Tuning a nanobody against the UPF0235 protein glr3835

The target, UPF0235 protein glr3835 from Gloeobacterales: MRSPLPPMPDPEAFPPGAVSVDAGGITLTVWAQPRASCSEVVGWQQNAFKVRLAAPPVEGKANAECVALIAAFFGVPRRQVSLVQGQQGRHKKIRIEAPADLLLVALQKLS

The starting nanobody: QVQLVESGGGLVQPGRSLRLSCAASGYDISDSLLAWYRQAPGKQRELVASILPAGITAYADSVKGRFTISRDNGKNTVYLQMNSLKPEDTAVYYCNVGFGTYWGQGTQVTVSS

Here is the predicted structure of the unmutated complex.
Amino acid sequence: MRSPLPPMPDPEAFPPGAVSVDAGGITLTVWAQPRASCSEVVGWQQNAFKVRLAAPPVEGKANAECVALIAAFFGVPRRQVSLVQGQQGRHKKIRIEAPADLLLVALQKLS
Amino acid sequence: QVQLVESGGGLVQPGRSLRLSCAASGYDISDSLLAWYRQAPGKQRELVASILPAGITAYADSVKGRFTISRDNGKNTVYLQMNSLKPEDTAVYYCNVGFGTYWGQGTQVTVSS
Repeated sequence: MRSPLPPMPDPEAFPPGAVSVDAGGITLTVWAQPRASCSEVVGWQQNAFKVRLAAPPVEGKANAECVALIAAFFGVPRRQVSLVQGQQGRHKKIRIEAPADLLLVALQKLS
Repeated sequence: QVQLVESGGGLVQPGRSLRLSCAASGYDISDSLLAWYRQAPGKQRELVASILPAGITAYADSVKGRFTISRDNGKNTVYLQMNSLKPEDTAVYYCNVGFGTYWGQGTQVTVSS
């Protein structure tokens, strides 16, 4: 993206620690609820970006499902989305490698 | 190899409507975030509208309620319906796919009495 960007949403407009921005994208803190009836993005709740996962919280299945769900939701190739922290917990840090302005605008729309 | 062709621009009077199209080839838009940007003379390019694969849309405050982004995955095309056009909407409009990687050459929209 070489063009000047629109005013990006202020990262501080999101819950503390929920979003961090760098040159290659963002890191989003996701609260994952496992064993749901279906996998879906819920959106912002209780100062966290919440998702429901159908997978059980075993054998890394929930982690892989969370990454896939986030990638599909934002339309970012799966290889550009990774779990960087929270492999064993419900609060997971997900790295998304895509233009931050597009990601932040989409995230703000959901709040 | 990826080509984006914007069309639908033109000269119109204030209050009129235009519909922009961006036809993509060499790239499947179905699973992509799609966006329209615009650049007026002497100004920086700005995001006008975006649409997620799930269908959730976002708009710049200056165009909310007047512009609508949509997609037709079967035609591999993204649209921008622009109603109630104002002189300040005058700009070159660009579509963007591939997360900012691919841009068309743009289509001129001029709103003038």

Residues are numbered sequentially along each chain, not by an antibody scheme. All structures and binding outcomes here were computed rather than measured.

The site comprised two helical stretches of the target, A72 to F74 and D101 to L110, and neighbouring loops. Initially, the binder's CDR2 residues L52, P53 and I56 lay against the target's F73 to G75, A106 and K109. Binder L33 in CDR1 and framework L47 met target L102, while F99 in CDR3 rested on target G75, V76 and P99. Each trial altered the best design so far, called the parent sequence.

With S50→L/L52→E in CDR2, the first trial's binder was predicted to hold the target more loosely than the parent sequence. It had no reliable pose. Binder S50 had only grazed target V105, but L52 had packed against target F73, F74 and A106, where a charged glutamate would plausibly be costly to bury.

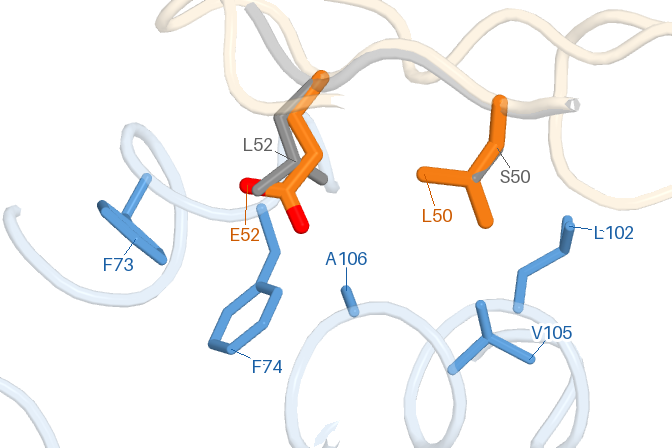
L52→E/S50→L overlaid on the parent's pose near target F73, F74 and V105, with old side chains gray, new ones orange and target residues blue. Here and below, any dashes link polar atoms that lie close in one sampled model; the text goes by what most predictions agree on, which may be fewer bonds.

The predicted affinity of L52→G/P53→N, set against the parent sequence, came out behind. No pose was convincing. Glycine removed a side chain covering target F73 and F74, and asparagine replaced a rigid ring beside target F74 and G75, so both may have eroded nonpolar packing.

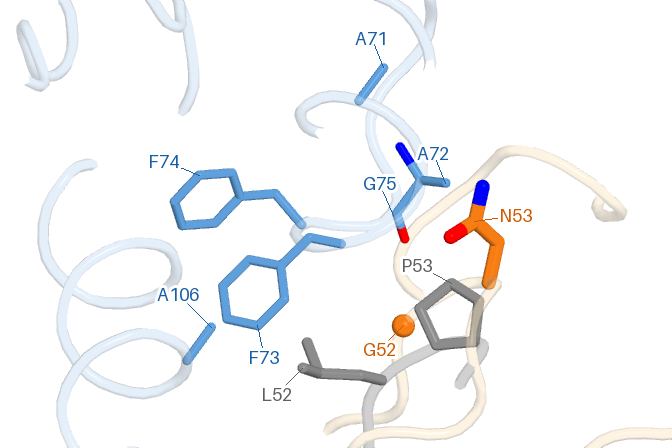
P53→N/L52→G beside target F73, F74 and G75.

The S50→D/A58→G variant and the parent sequence were expected to bind about equally. Binder D50 packed on target L102, G58 brushed target V105 and K109, and binder L33 gained a backbone hydrogen bond to target G75. New contacts alone evidently did not ensure a gain, and the parent sequence stayed.

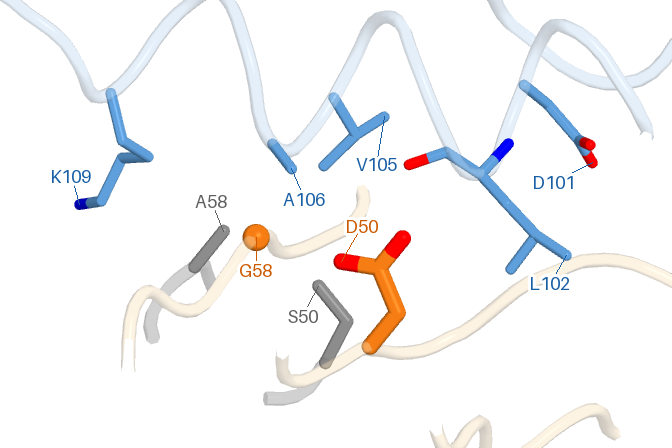
S50→D/A58→G near target L102, V105 and K109.

T57→W/G100→W loosened predicted binding. The original residues had only skimmed target K109 and M1, respectively. Two bulky indole rings may have been hard to accommodate, although the uncertain pose left this unresolved.

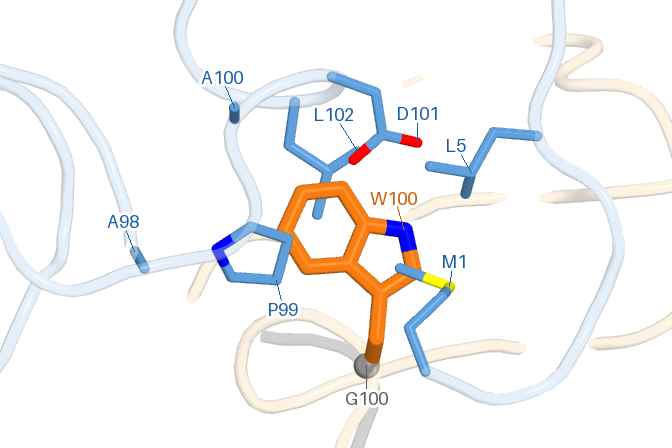
G100→W overlaid on the parent's pose near target M1, P99 and L102.

For L33→M/T57→A, computed affinity came out ahead, and this became the parent sequence. Binder M33 packed on target L102 as leucine had, and A57 still just reached target K109. Flexible methionine might fit the nonpolar surface better, but these unchanged contacts did not explain the gain.

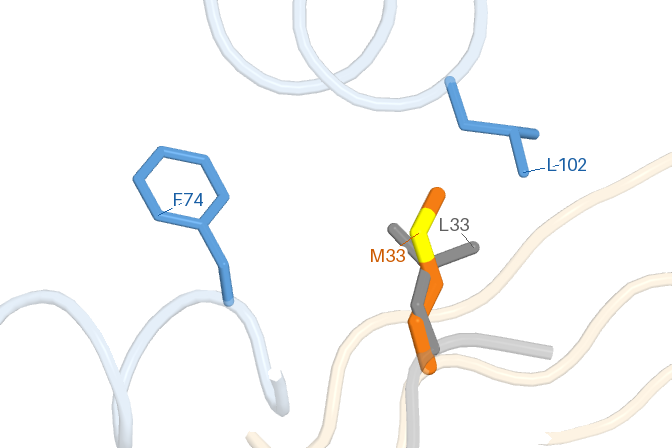
L33→M beside target F74 and L102.

S32→L/L52→E/Y59→R versus the parent sequence was modelled as far weaker. No dependable pose emerged. Binder S32 had lightly touched target G75, and Y59 had no steady partner. Glutamate again replaced the leucine against the target's phenylalanines, making it a likely, though not isolated, cause.

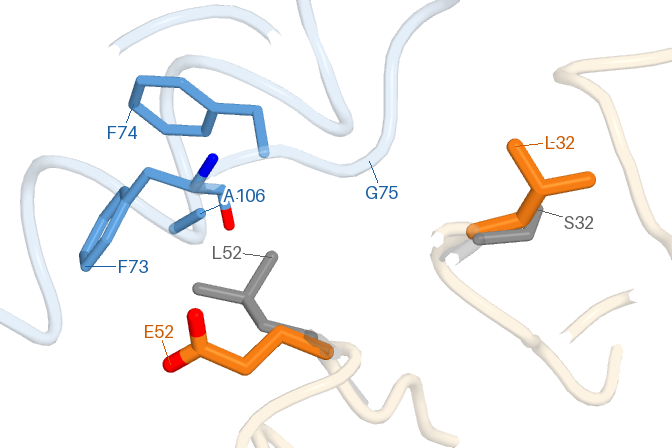
L52→E/S32→L overlaid on the parent's pose near target F73, F74 and G75.

Carrying D31→H/P53→S, the nanobody was predicted to bind much more loosely. Its placement was uncertain. Binder D31 had been marginal at target G75, whereas P53 had packed on target F74 and G75. Serine may have sacrificed both that packing and proline's restraint on the loop.

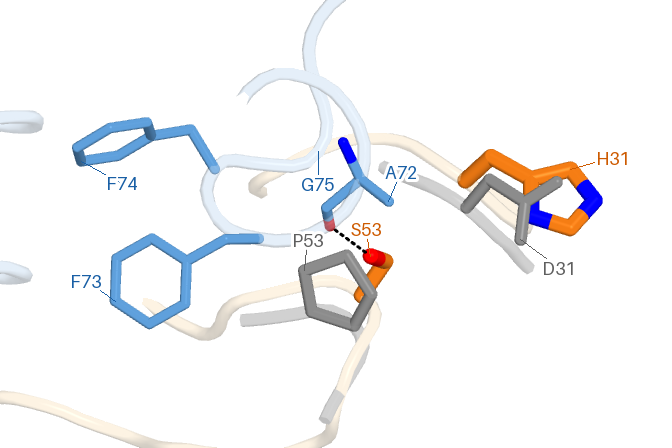
P53→S/D31→H near target F73, F74 and G75.

The expected affinity of P53→V/A54→L/A57→T fell far behind the parent sequence. Again there was no trustworthy pose. Binder A54 had made no steady contact, and position 57 simply regained threonine near target K109. Valine kept position 53 nonpolar, hinting that proline's shape mattered, though leucine at 54 could also have interfered.

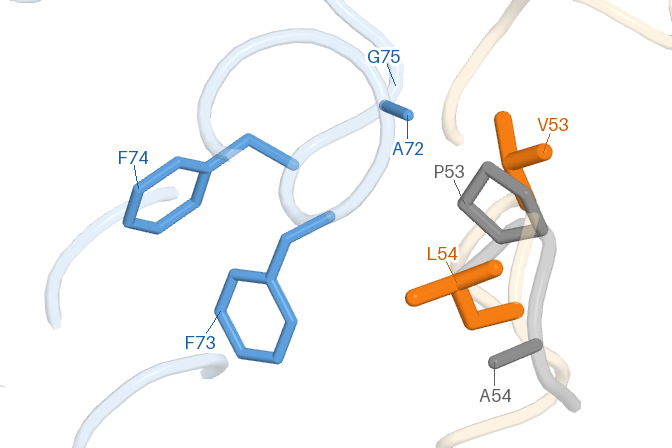
P53→V/A54→L beside target A72 to G75.

Between S32→D/I56→M/A57→L and the parent sequence, the variant was computed to bind far more weakly. It found no clear pose. Binder I56 had packed on target F73, while S32 and A57 had grazed target G75 and K109. Losing the branched isoleucine could have hurt, as could the added charge or bulk.

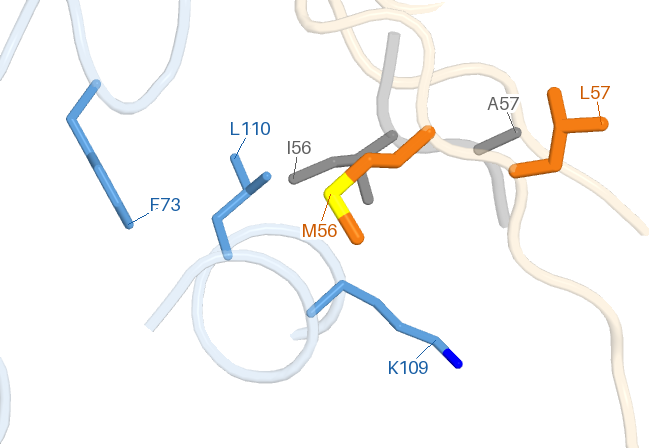
I56→M/A57→L near target F73, K109 and L110.

Y59→F/F99→Y tightened predicted binding and was carried forward. Binder position 59 lacked a steady contact either way. Y99 kept phenylalanine's packing on target F74, V76, A98, P99, L102 and L103, and added a hydrogen bond to the target's F74 backbone. A satisfied hydroxyl was a plausible benefit, but it was not tested alone.

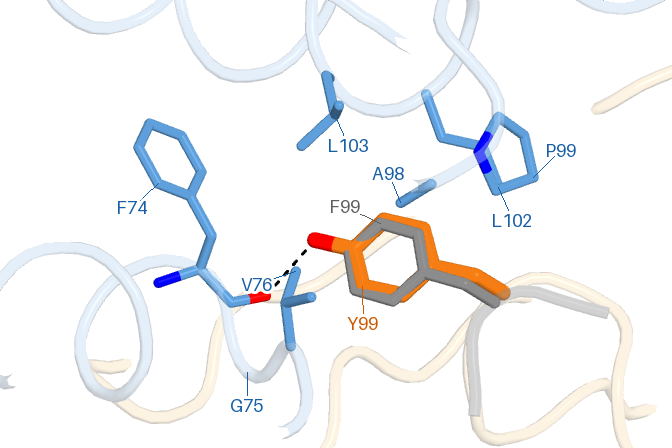
F99→Y among target F74, V76, P99 and L102.

With A54→I/G98→Y/Y99→A, modelled affinity came out far ahead, giving a new parent sequence. The pose shifted. Binder A99 lost tyrosine's hydrogen bond and kept only its packing on target V76. Previously uninvolved positions joined in, I54 against target F73 and Y98 across target G75, V76 and P77.

Binder M33 also gained packing on target F74 and G75 and a backbone hydrogen bond to G75, while binder L52 left target A106 and I56 left target F73. Removing the large ring at 99 may have let the nanobody settle differently, though no substitution could be credited alone.

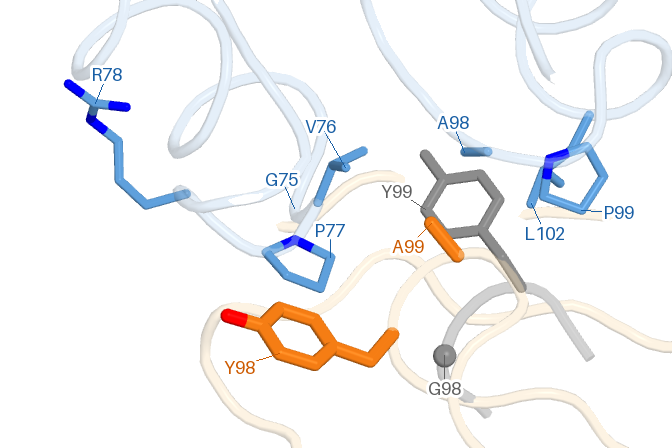
Y99→A/G98→Y near target G75, V76, P77 and P99.

The I54→L/A99→R variant was expected to bind far more weakly than the parent sequence. Its pose was unreliable. Leucine changed the branching against target F73, and arginine put a long, charged side chain where alanine had met target V76, probably a poor match for that nonpolar spot.

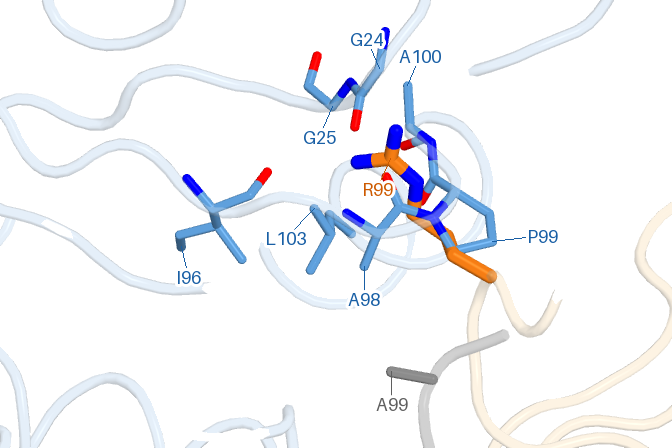
A99→R overlaid on the parent's pose near target A98, P99 and L103.

Given P53→L/N96→D, the binder was predicted to grip much more loosely. No pose held up. Binder P53 had been nestled against target F73, F74 and G75, and leucine perhaps could not reproduce that fit. Aspartate also introduced a charge where N96 had skimmed target L102.

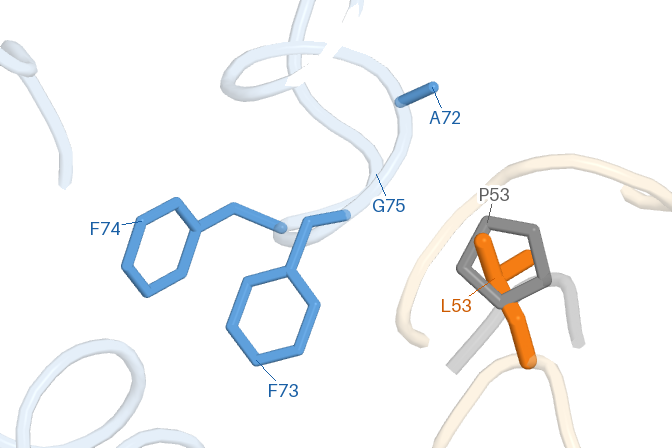
P53→L beside target F73, F74 and G75.

The computed affinity of F59→Y/Y98→G came out about even, leaving the parent sequence in place. Binder G98 only brushed target G75 and P77, position 59 lost its faint touch on target V105, and binder A58 stopped packing there. Despite its contacts, the ring at 98 appeared dispensable.

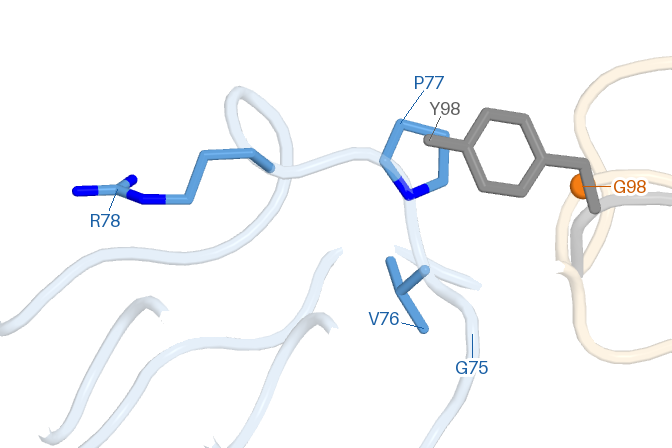
Y98→G near target G75, V76 and P77.

S50→G/I54→G versus the parent sequence was modelled as weaker. Binder position 50 still grazed target L102, but G54 lost the packing on target F73. Binder Y37 and A58 lost packing on target D101 and K109, respectively, although L52 regained target A106. Uncovering the phenylalanine was a likely cost, perhaps compounded by a floppier CDR2.

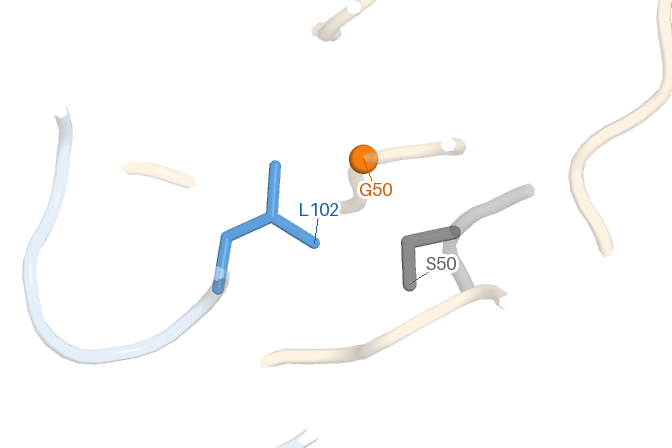
S50→G beside target L102.

I54→Y/A57→V/A99→P made predicted binding much looser. The variant could not be placed with confidence. Larger residues now occupied the binder positions facing target F73 and K109, and proline constrained the backbone facing target V76. Any of these could have disturbed the fit.

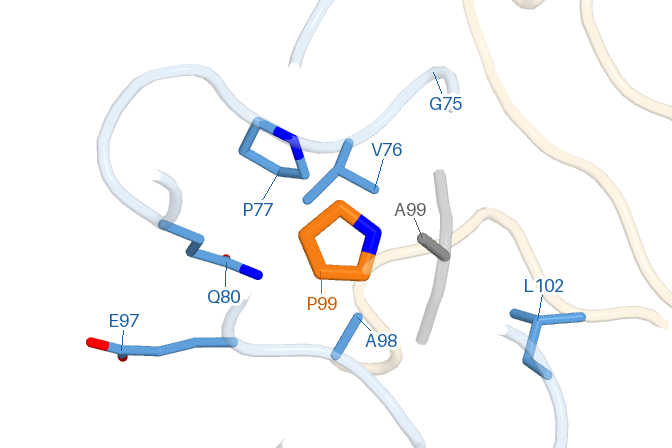
A99→P overlaid on the parent's pose near target G75, V76 and P77.

Set against the parent sequence, M33→L/P53→I came out far behind in expected affinity. No pose was credible. Binder M33 had contacted target F74, G75 and L102. Leucine had served there in the starting design, whereas every replacement of P53 had accompanied a loss, casting more suspicion on the missing proline.

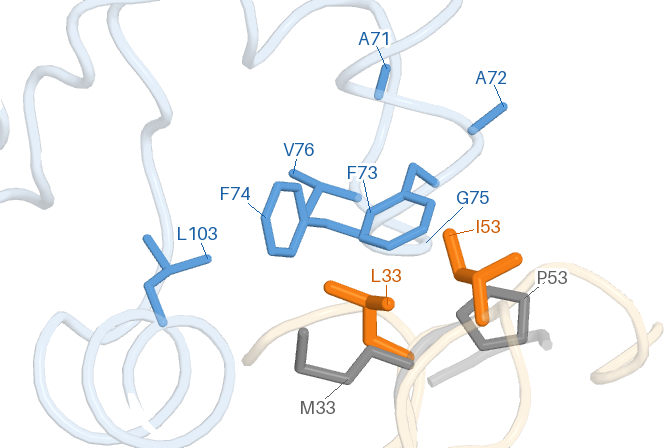
M33→L/P53→I overlaid on the parent's pose near target F73, F74 and G75.

M33→I/Y98→G and the parent sequence were predicted to bind about the same, so the parent was kept. Binder I33 lost packing on target F74 and G75 but retained the G75 backbone bond and packing on target L102. G98 merely skimmed target P77. The retained contacts seemingly mattered more than the lost ones.

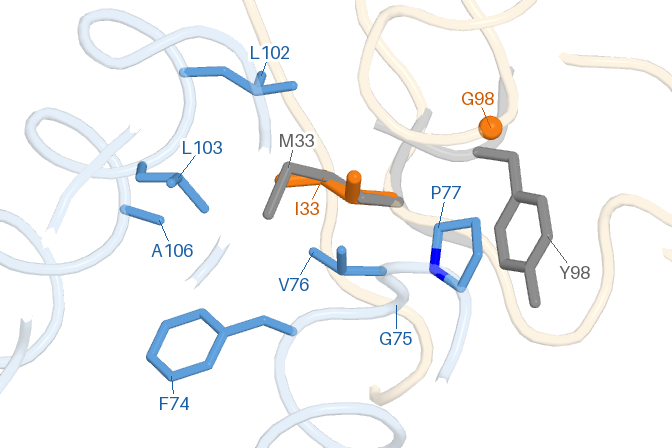
M33→I/Y98→G near target F74, G75, P77 and L102.

With A99→T/G100→P, the nanobody was computed to bind far more loosely. Binder T99 packed on target V76 and P77, while P100 lost glycine's light touch on target P99 and L102. Binder Y98 gained packing on target A98 and a hydrogen bond to the target's E97 backbone, and binder L52 reached target A106. However, the hydrogen bonds from binder M33 to target G75 and binder Y37 to target D101 disappeared. A stiffer, bulkier CDR3 may have pulled the binder off those anchors.

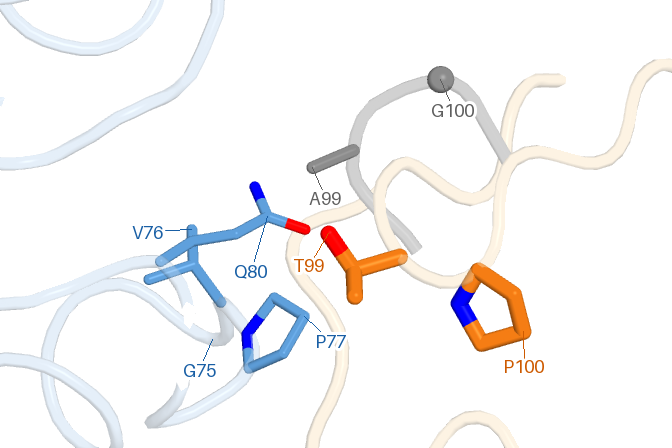
A99→T/G100→P near target G75, V76 and P77, with the old binder overlaid on the new pose.

The best design overall carried L33→M/A54→I/T57→A/Y59→F/G98→Y/F99→A. It had a confidently modelled interface and was predicted to bind far more tightly than the starting nanobody.

Its sequence: QVQLVESGGGLVQPGRSLRLSCAASGYDISDSMLAWYRQAPGKQRELVASILPIGIAAFADSVKGRFTISRDNGKNTVYLQMNSLKPEDTAVYYCNVYAGTYWGQGTQVTVSS

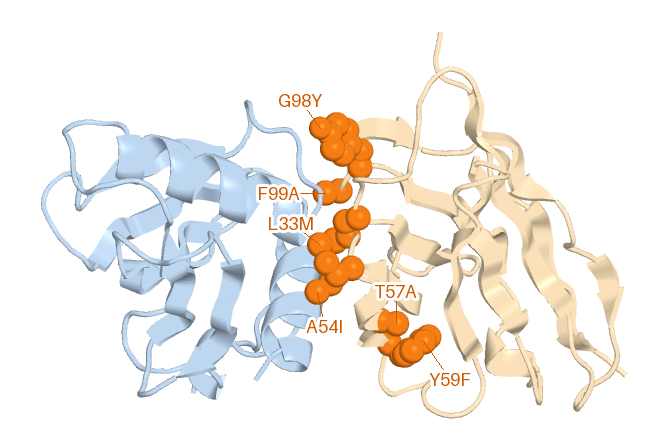
The whole final complex, with the target pale blue, the binder pale orange and side chains differing from the start as orange spheres.

For this target, the predictions favor nonpolar cover over F73 and F74, supplied by leucine at binder position 52, proline at 53 and isoleucine at 54. They favor methionine or isoleucine at binder 33, packing on target L102 with its backbone bonded to target G75. Along the target's D101 to L110 helix, binder Y37 bonded to D101, and binder L47, I56 and A58 added packing, though the two framework residues were never varied. In the final pose, small alanine at binder 99 suited target V76, while tyrosine at 98 seemed optional.

The predictions argue against charge or glycine at binder 52, any tested replacement of P53, and bulk or rigidity at 99 and 100 in that pose. Because substitutions always came in groups, these preferences remain inferences.